# Side-chain replacements in a minibinder against a pyridoxamine 5'-phosphate oxidase family protein

The target is a bacterial pyridoxamine 5'-phosphate oxidase family protein.

Target sequence: MKKMLAKQLPVQATSSPNGVPDIGPKRSLRLYDDRTLIYNENTGGQTLKNIKAGSKMAVVVIDREALDGYRFVGTPELFLAGKPFDDALTFAEKNGMKPPKYAVLIHIDSIYTLRSGPNAGTQL

Starting binder sequence: GEDDLTEQERWLLGALVELMRDGGRLSPEVQFEPDPDPEGDPDMVELERMTRRLARILRERAAAQ

Computed backbone of the complex, before any changes:
């Protein structure tokens, strides 16, 4: 039995050049190496357009058991081939997902915790 | 509505508001993007439902400012 921090809830955001945010879940989000996340871009929608236009990517991962989590800010990079794309194909096959349109590496720029302290809500 | 959010949903909403401030701005034009192939995984279906609902709430908050 996995002792994963329960099922993590990965939600990510990008923005258009005009500052319009786009948010959504990316269920394939996972660690690629110690400074990089990866996800499979299957939708090919506004998130992809924002990445191509130079947006940073922010990711929230929620630990439901601890009511805690992490926020990452990173620089996305698109792949249609090579090792990141091969990893994405392998992940999709292993998890019964369609082949991805892109593999996206997210080069981590910063990490924040979401919990403000042991007495959350008493800061007022 | 916001009135019937669970504690977990309220916590996630707060985290998403912080995310919007860092990646952009709170905007009445907040867009939601689904993740295809959520079939068969109830946790991912629930995540999509929660995120869609929270995107709507974020739009409403931005419009009320």
């Amino acid at each position: 039995m996995k002792k994963m921090l329960a099922k993590q809830l990965p939600v990510q955001a990008t923005s258009s050049p005009n500052g319009v945010p786009d948010i959504g879940p990316k269920r394939s989000l996972r660690l690629y190496d110690d400074r990089t996340l990866i996800y499979n871009e299957n939708t090919g929608g506004q998130t992809l357009k924002n990445i191509k236009a130079g947006s940073k990517m922010a990711v929230v991962v929620i630990d439901r058991e601890a009511l805690d989590g992490y926020r990452f800010v990173g620089t996305p990079e698109l792949f249609l081939a090579g090792k990141p794309f091969d990893d994405a194909l392998t992940f999709a096959e292993k998890n019964g997902m369609k082949p991805p349109k892109y593999a996206v590496l997210i080069h981590i720029d910063s990490i924040y915790t979401l919990r403000s302290g042991p007495n959350a809500g008493t800061q007022l | 509505g916001e009135d019937d959010l669970t504690e977990q949903e309220r916590w996630l909403l707060g985290a998403l508001v912080e995310l919007m401030r860092d990646g952009g701005r709170l905007s009445p034009e907040v867009q939601f993007e689904p993740d295809p192939d959520p079939e068969g995984d109830p946790d991912m279906v629930e995540l999509e439902r929660m995120t869609r609902r929270l995107a709507r709430i974020l739009r409403e908050r931005a419009a009320a400012q």

All structures and effects on binding described here are computational predictions, not measurements.

## The two helices and the edge of the strand

The first step combines Gln8Glu in the binder's first helix with Leu47Tyr in its second, and the variant is predicted to bind about as well as the starting design. Glu8 stays against target Leu67 and adds a salt bridge to target Arg64. Tyr47 keeps leucine's contacts with target Leu9 and Val11 and hydrogen-bonds to the Leu9 backbone, but loses target Pro25. These changes may offset one another, and the starting design remains the incumbent, the best design so far.

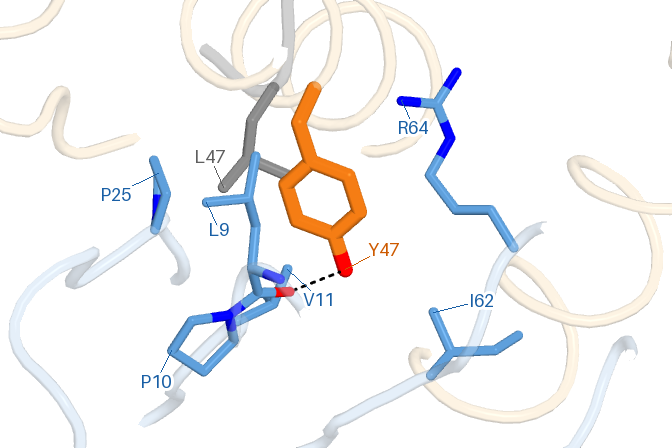
Leu47Tyr near target Leu9, Val11 and Pro25, with the old side chain in gray, the new one in orange and target residues in blue. Dashes in these pictures mark polar contacts in a single prediction; a bond that most other predictions lack is treated as absent in the text.

What Ala15Leu and Gln31Met produce in the next step is essentially unaltered predicted binding. In the first helix, Ala15 only grazes target Val60 and Leu114, whereas leucine rests against target Leu114 and Pro118. In the binder's strand, Met31 adds a contact with target Gln46 and retains the backbone hydrogen bonds to target Pro21 and Ile23. Such pairing needs no particular side chain, which may explain the tolerance. Neither replacement is kept.

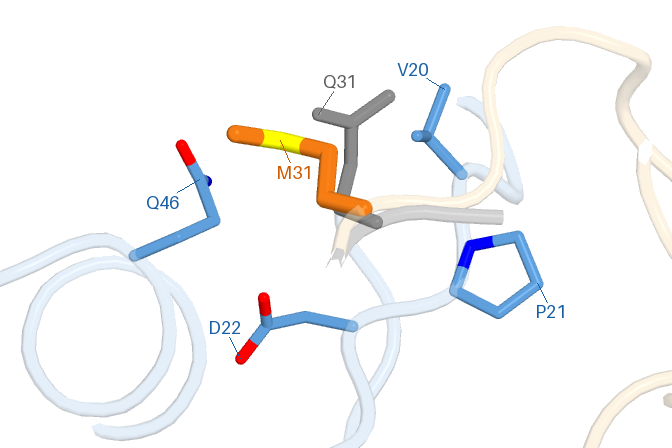
Gln31Met beside target Val20, Pro21, Asp22 and Gln46.

Under Val30Ile, the modelled interface becomes neither stronger nor weaker. This loop residue just before the strand meets target Pro21 and Ile23 with either side chain, so the extra methyl group finds no new partner. Elsewhere, binder Gly23 loses its backbone hydrogen bond to target Ser15. The incumbent stands.

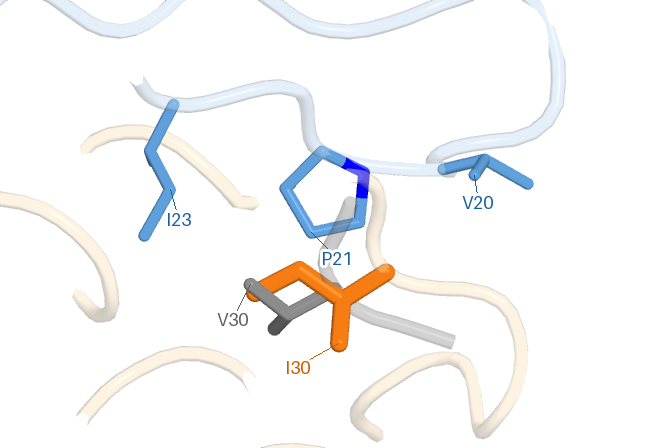
Val30Ile with target Val20, Pro21 and Ile23.

If the binder takes on Met20Tyr and Asp43Tyr, one in each helix, its engagement with the target is expected to be preserved. Met20 touches target Pro21 and Ile23, while Tyr20 reaches only Ile23. Tyr43 lies against target Leu9 and Arg64, where aspartate has no lasting partner. Binder Leu12, Met44 and Ala55 each lose a contact, so the rings appear to redistribute the packing without improving it, and both are set aside.

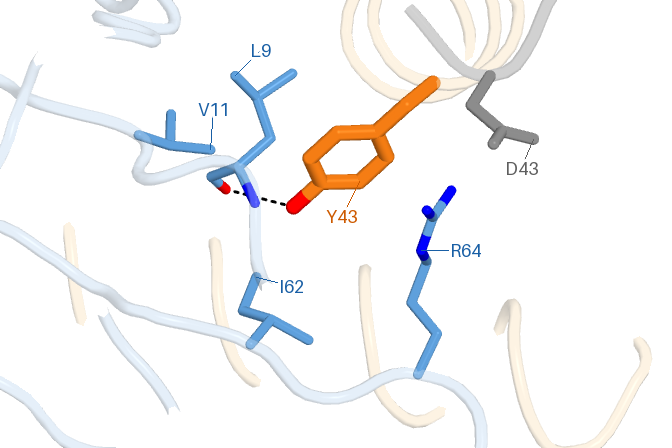
Asp43Tyr near target Leu9 and Arg64, with the old binder laid onto the new pose.

## The strand, the following loop and nearby helix positions

The variant with Pro34Gln and Asp35Asn is predicted to bind less avidly than the incumbent and is dropped. In the incumbent's loop after the strand, the Pro34 backbone hydrogen-bonds to target Thr43, while Asp35 touches target Pro25 and bonds to the backbone of target Arg27. The variant cannot be placed reliably, so its contacts are unknown. Losing either proline's rigidity or aspartate's charge could unsettle this loop.

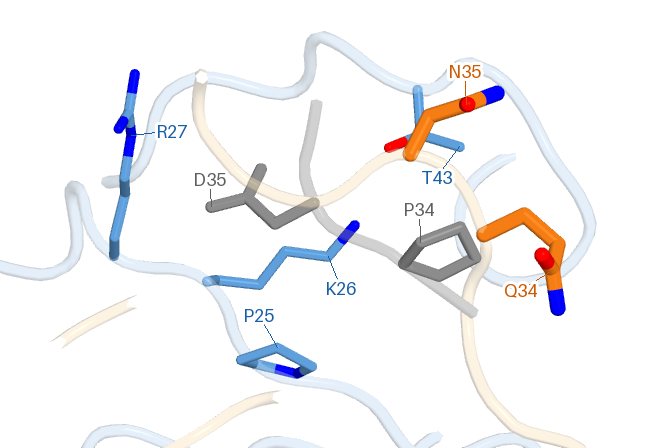
Pro34Gln and Asp35Asn laid onto the earlier design's pose, near target Pro25, Lys26, Arg27 and Thr43.

Glu33Tyr and Thr51Phe together produce weaker computed binding and are also rejected. Glu33, in the strand, pairs with the backbone of target Ile23, forms a salt bridge with target Lys26, and hydrogen-bonds to target Thr47 and the backbone of Gln46 and Thr47. This polar site seems to suit a carboxylate despite the nearby target acids Asp22 and Glu41. Thr51, in the second helix, sits against target Ile23, Gly24 and Pro25, where a phenyl ring may not fit. The variant's pose is uncertain, and either replacement could be responsible.

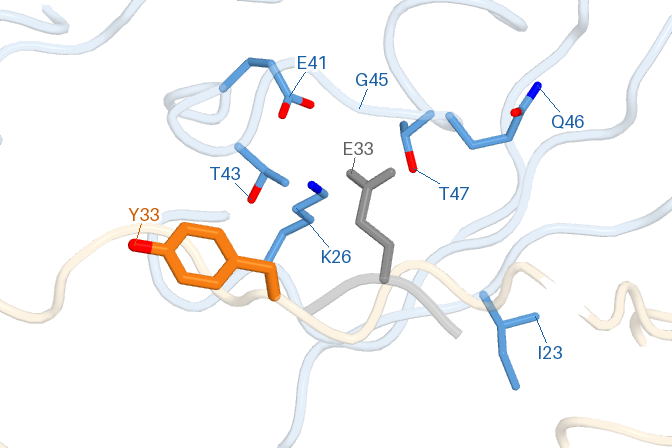
Glu33Tyr laid onto the earlier design's pose, among target Lys26, Thr43, Gln46 and Thr47.

Under Ala15Ile, the interface is predicted to stay about as strong as before. Isoleucine turns alanine's marginal approach to target Val60 and Leu114 into full hydrophobic contact. As with leucine earlier, there appears to be room for more bulk but little reward for it, and alanine stays.

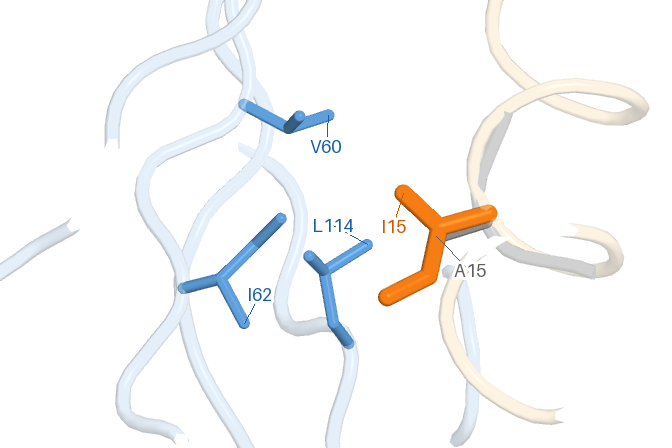
Ala15Ile beside target Val60, Ile62 and Leu114.

With Glu33Asn and Glu48Met, the binder's predicted engagement is impaired, and the incumbent is retained. Glu48, in the second helix, only brushes target Pro25, whereas Glu33 holds the polar network around target Lys26 and Thr47. Asparagine is shorter and uncharged, so it could hardly reproduce that network. No dependable pose emerges and neither replacement is tested alone, but both setbacks involving position 33 are consistent with a need for glutamate.

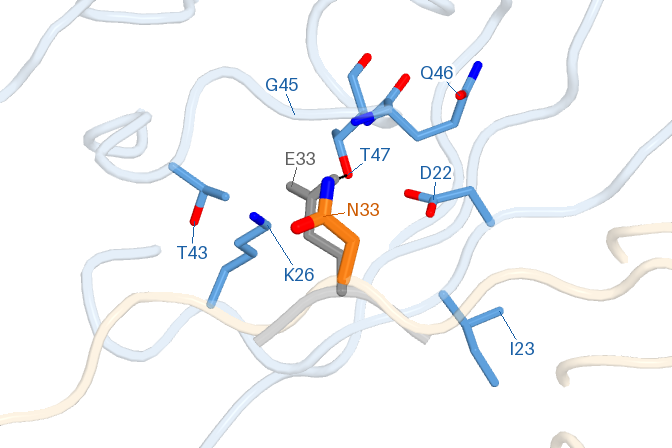
Glu33Asn with target Asp22, Lys26, Thr43, Gln46 and Thr47.

The variant carrying Asp37Asn and Asp41Tyr is expected to bind less avidly than the incumbent and is not kept. Of these loop residues, Asp37 makes only glancing contact with target Arg27 and Asp41 has no stable partner, while the variant's placement is unresolved. The contacts do not explain the result, although removing negative charge near an arginine might contribute.

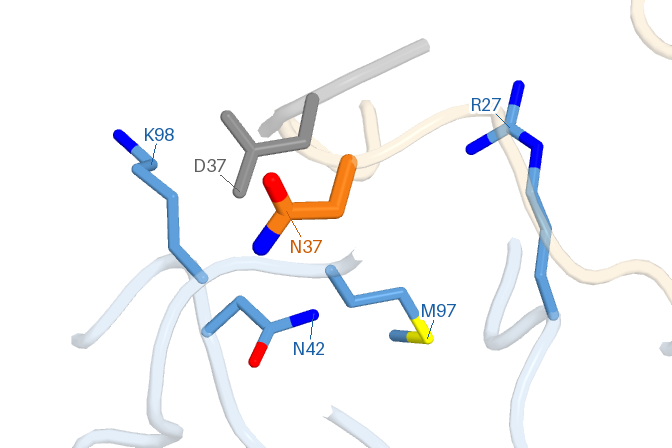
Asp37Asn near target Arg27, Asn42, Met97 and Lys98.

## The target-facing sides of the helices

What Trp11Phe and Gly23Val produce, toward opposite ends of the first helix, is far tighter predicted binding. Phe11 retains tryptophan's contacts with target Leu67, Asp68 and Leu114 and adds Ile62 and Ala120. Val23 keeps the backbone hydrogen bond to target Ser15, and its side chain covers target Ala13 to Ser15 and Lys56 to Ala58, a surface that glycine cannot fill. A better-seated ring and newly buried surface are both plausible causes, and this step cannot separate them. The variant becomes the incumbent.

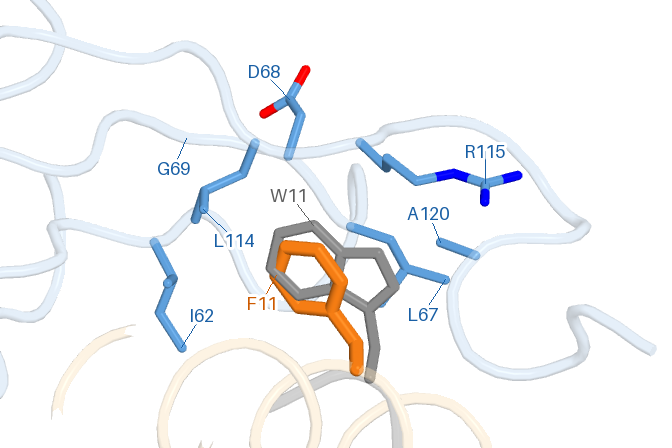
Trp11Phe among target Ile62, Leu67, Asp68, Leu114 and Ala120.

Under Val23Gln and Gly24Val, the modelled interface becomes far weaker, and the pair is discarded. Of valine's partners, Gln23 keeps only target Ala58, and the hydrogen bond to target Ser15 disappears. Val24 presses against target Ser15, Gly19 and Pro21, where glycine makes little contact, yet this does not compensate. Position 23 probably favors a compact nonpolar group, though the helix exit may also need glycine's flexibility at position 24.

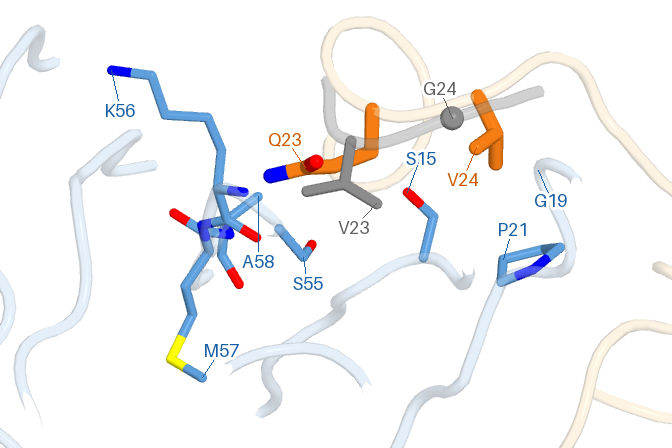
Val23Gln and Gly24Val with target Ser15, Gly19, Pro21 and Ala58.

If the binder takes on Glu18Gln and Asp43Glu, its engagement is predicted to be preserved. Gln18, in the first helix, stays against target Arg71 but gives up the salt bridge. In this incumbent Asp43 touches target Leu9 and pairs with target Arg64, and the longer glutamate does the same. The charge at position 18 thus seems dispensable in this combination. The incumbent is unchanged.

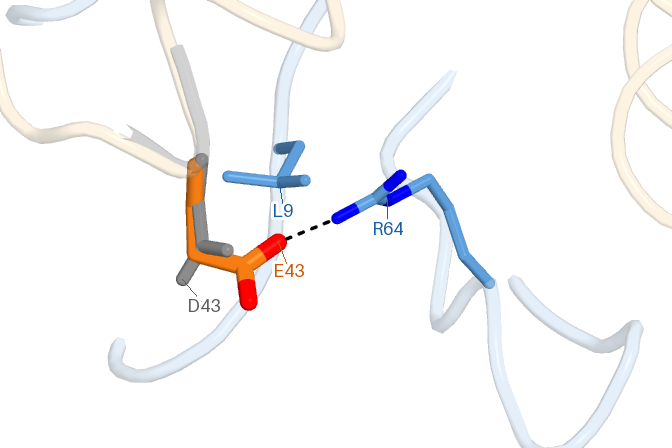
Asp43Glu beside target Leu9 and Arg64.

The Leu47Tyr variant, this time with no accompanying replacement, is computed to bind less avidly than the incumbent. Tyrosine keeps target Leu9 and Val11, adds Pro10 and again bonds to the Leu9 backbone. However, binder Asp43 loses both its Leu9 contact and its salt bridge to target Arg64. The starting design has neither interaction to lose, which may explain why tyrosine is tolerated in the first step, although Gln8Glu could also have compensated there. Leucine is retained.

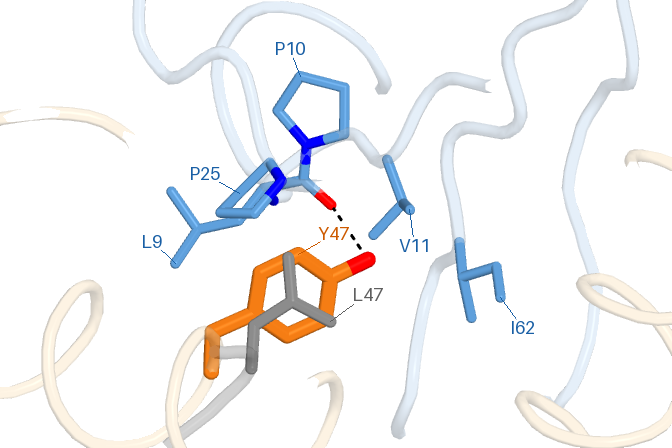
Leu47Tyr with target Leu9, Pro10, Val11, Pro25 and Ile62.

## The end of the first helix, the strand and its flanking loops

Phe32Glu and Asp35Glu yield far weaker predicted binding and are not carried forward. In the strand, Phe32 lies over target Gly24 and Pro25, while Asp35 touches Pro25 and bonds to the backbone of target Arg27. Neither glutamate holds a persistent contact. A carboxylate is a poor substitute for a ring against proline, and the longer acid at position 35 may misplace its hydrogen bond, but their shares of the loss are unknown.

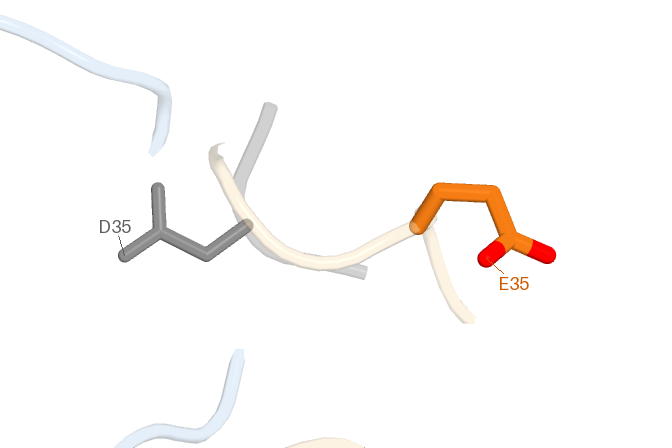
Asp35Glu, with the old binder laid onto the new pose and no target residue near enough to be drawn.

Under Asp22Phe, the interface is expected to weaken. Binder Asp22, late in the first helix, contacts target Ala58, Arg71 and Val73 and forms a salt bridge with the arginine. Phenylalanine keeps only Val73, and binder Glu18 loses its own bridge to Arg71 as well. Leaving that target charge without either acidic partner is a likely cost, and aspartate stays.

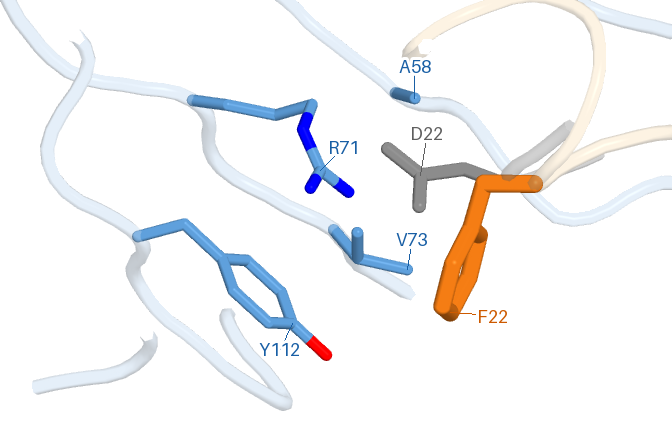
Asp22Phe near target Ala58, Arg71, Val73 and Tyr112.

With Arg25Lys, in the loop after the first helix, modelled engagement is preserved. Arg25 hydrogen-bonds to the backbone of target Asn18 and Gly19, whereas lysine merely skims target Gly19 and Pro21. Binder Val23 also loses its bond to target Ser15, but new contacts from binder Ser27 and Pro34 may make up the difference. The incumbent keeps arginine.

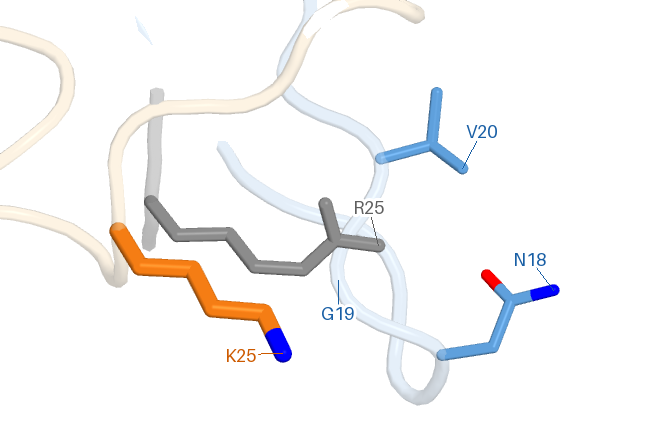
Arg25Lys beside target Asn18, Gly19 and Val20.

The Val30Ile variant, now built on a binder with Phe11 and Val23, is predicted to bind more avidly than the incumbent and replaces it. Residue 30 still meets target Pro21 and Ile23, so its own contacts do not explain the gain. Elsewhere, binder Met20 gains target Ile23 and binder Asp35 engages target Arg27 more fully, while binder Pro36 leaves target Asn42 and Thr43. Since the same replacement is neutral in the starting design, its value appears to depend on the surrounding sequence.

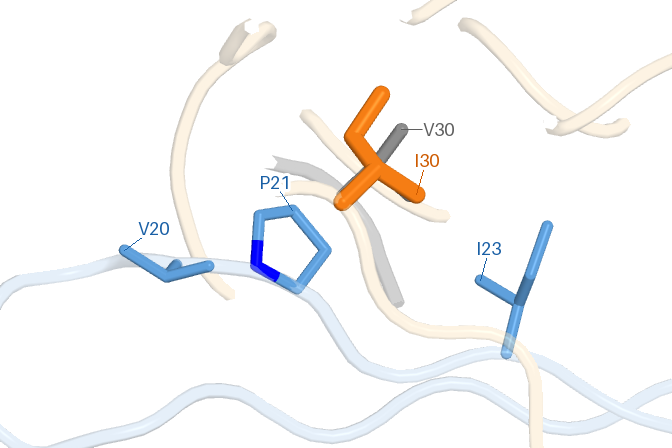
Val30Ile next to target Val20, Pro21 and Ile23.

What Met20Ala and Pro38Ala produce is tighter computed binding, and both are kept. Ala20 retains target Pro21 but gives up Ile23. Ala38 just reaches target Arg27, where proline has no stable contact, and its loop neighbors Asp35, Pro36 and Asp37 gain interactions with target Lys26, Thr43 and Arg27, respectively. Binder Leu19, Phe32 and Glu33 each shed a contact. Less crowding at position 20 or a freer loop could account for the gain, but neither is isolated.

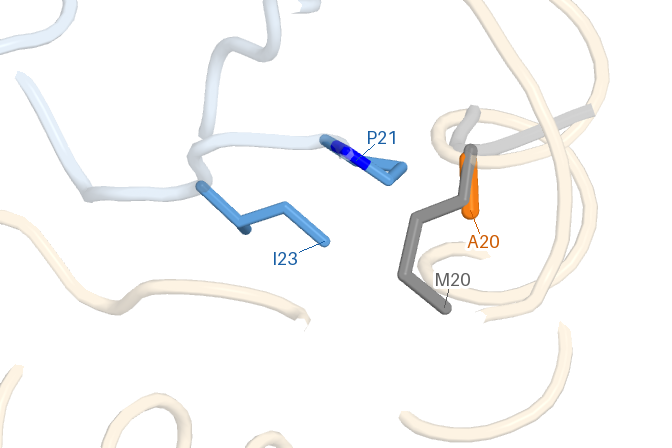
Met20Ala beside target Pro21 and Ile23.

## The interface as a whole

This last incumbent is the best design of the series. It carries Trp11Phe, Met20Ala, Gly23Val, Val30Ile and Pro38Ala, and it is predicted to bind far better than the starting design, through a confidently modelled interface.

Final binder sequence: GEDDLTEQERFLLGALVELARDVGRLSPEIQFEPDPDAEGDPDMVELERMTRRLARILRERAAAQ

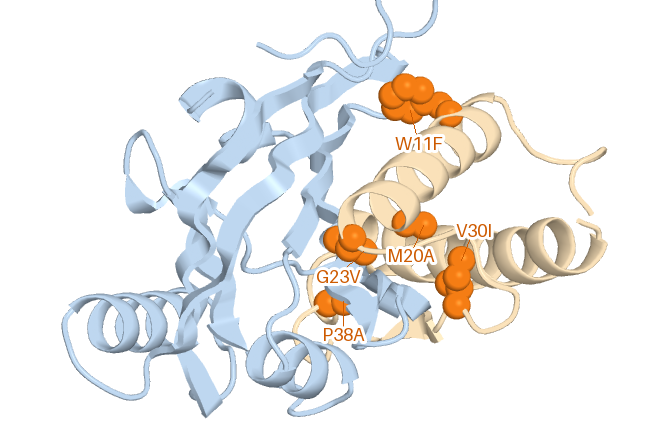
The final complex, with the target in pale blue, the binder in pale orange and the side chains that differ from the start as orange spheres.

The predictions favor a first helix with a nonpolar face fitted to the target's sheet and neighboring helix. Binder Phe11 meets target Ile62, Leu67 and Leu114, Leu19 lies over target Val11, Ala13 and Val60, and a compact Val23 covers target Ala13 and Ala58. Alongside this face, an acid at binder position 22 pairs with target Arg71. Extra bulk at positions 15 and 20 brings no evident benefit, and the best design has alanine at both.

They also favor isoleucine at position 30 in this setting, followed by a strand whose backbone pairs with target Pro21 and Ile23. Here the preferred binder residues are an aromatic Phe32 against target Pro25, Glu33 at the polar site around target Thr47, and an acidic loop, including Asp35, Asp37 and Asp41, around target Arg27. In the second helix, Leu47 suits target Leu9 and Val11, and either acid at position 43 can pair with target Arg64.

The changes to avoid, some tested only in pairs, are removing the acids of the strand and following loop, placing polar residues at binder positions 23 or 32, and introducing aromatic rings at 22 or 47. Added contacts alone are a poor guide to predicted binding, since a larger side chain can gain partners while its neighbors lose theirs.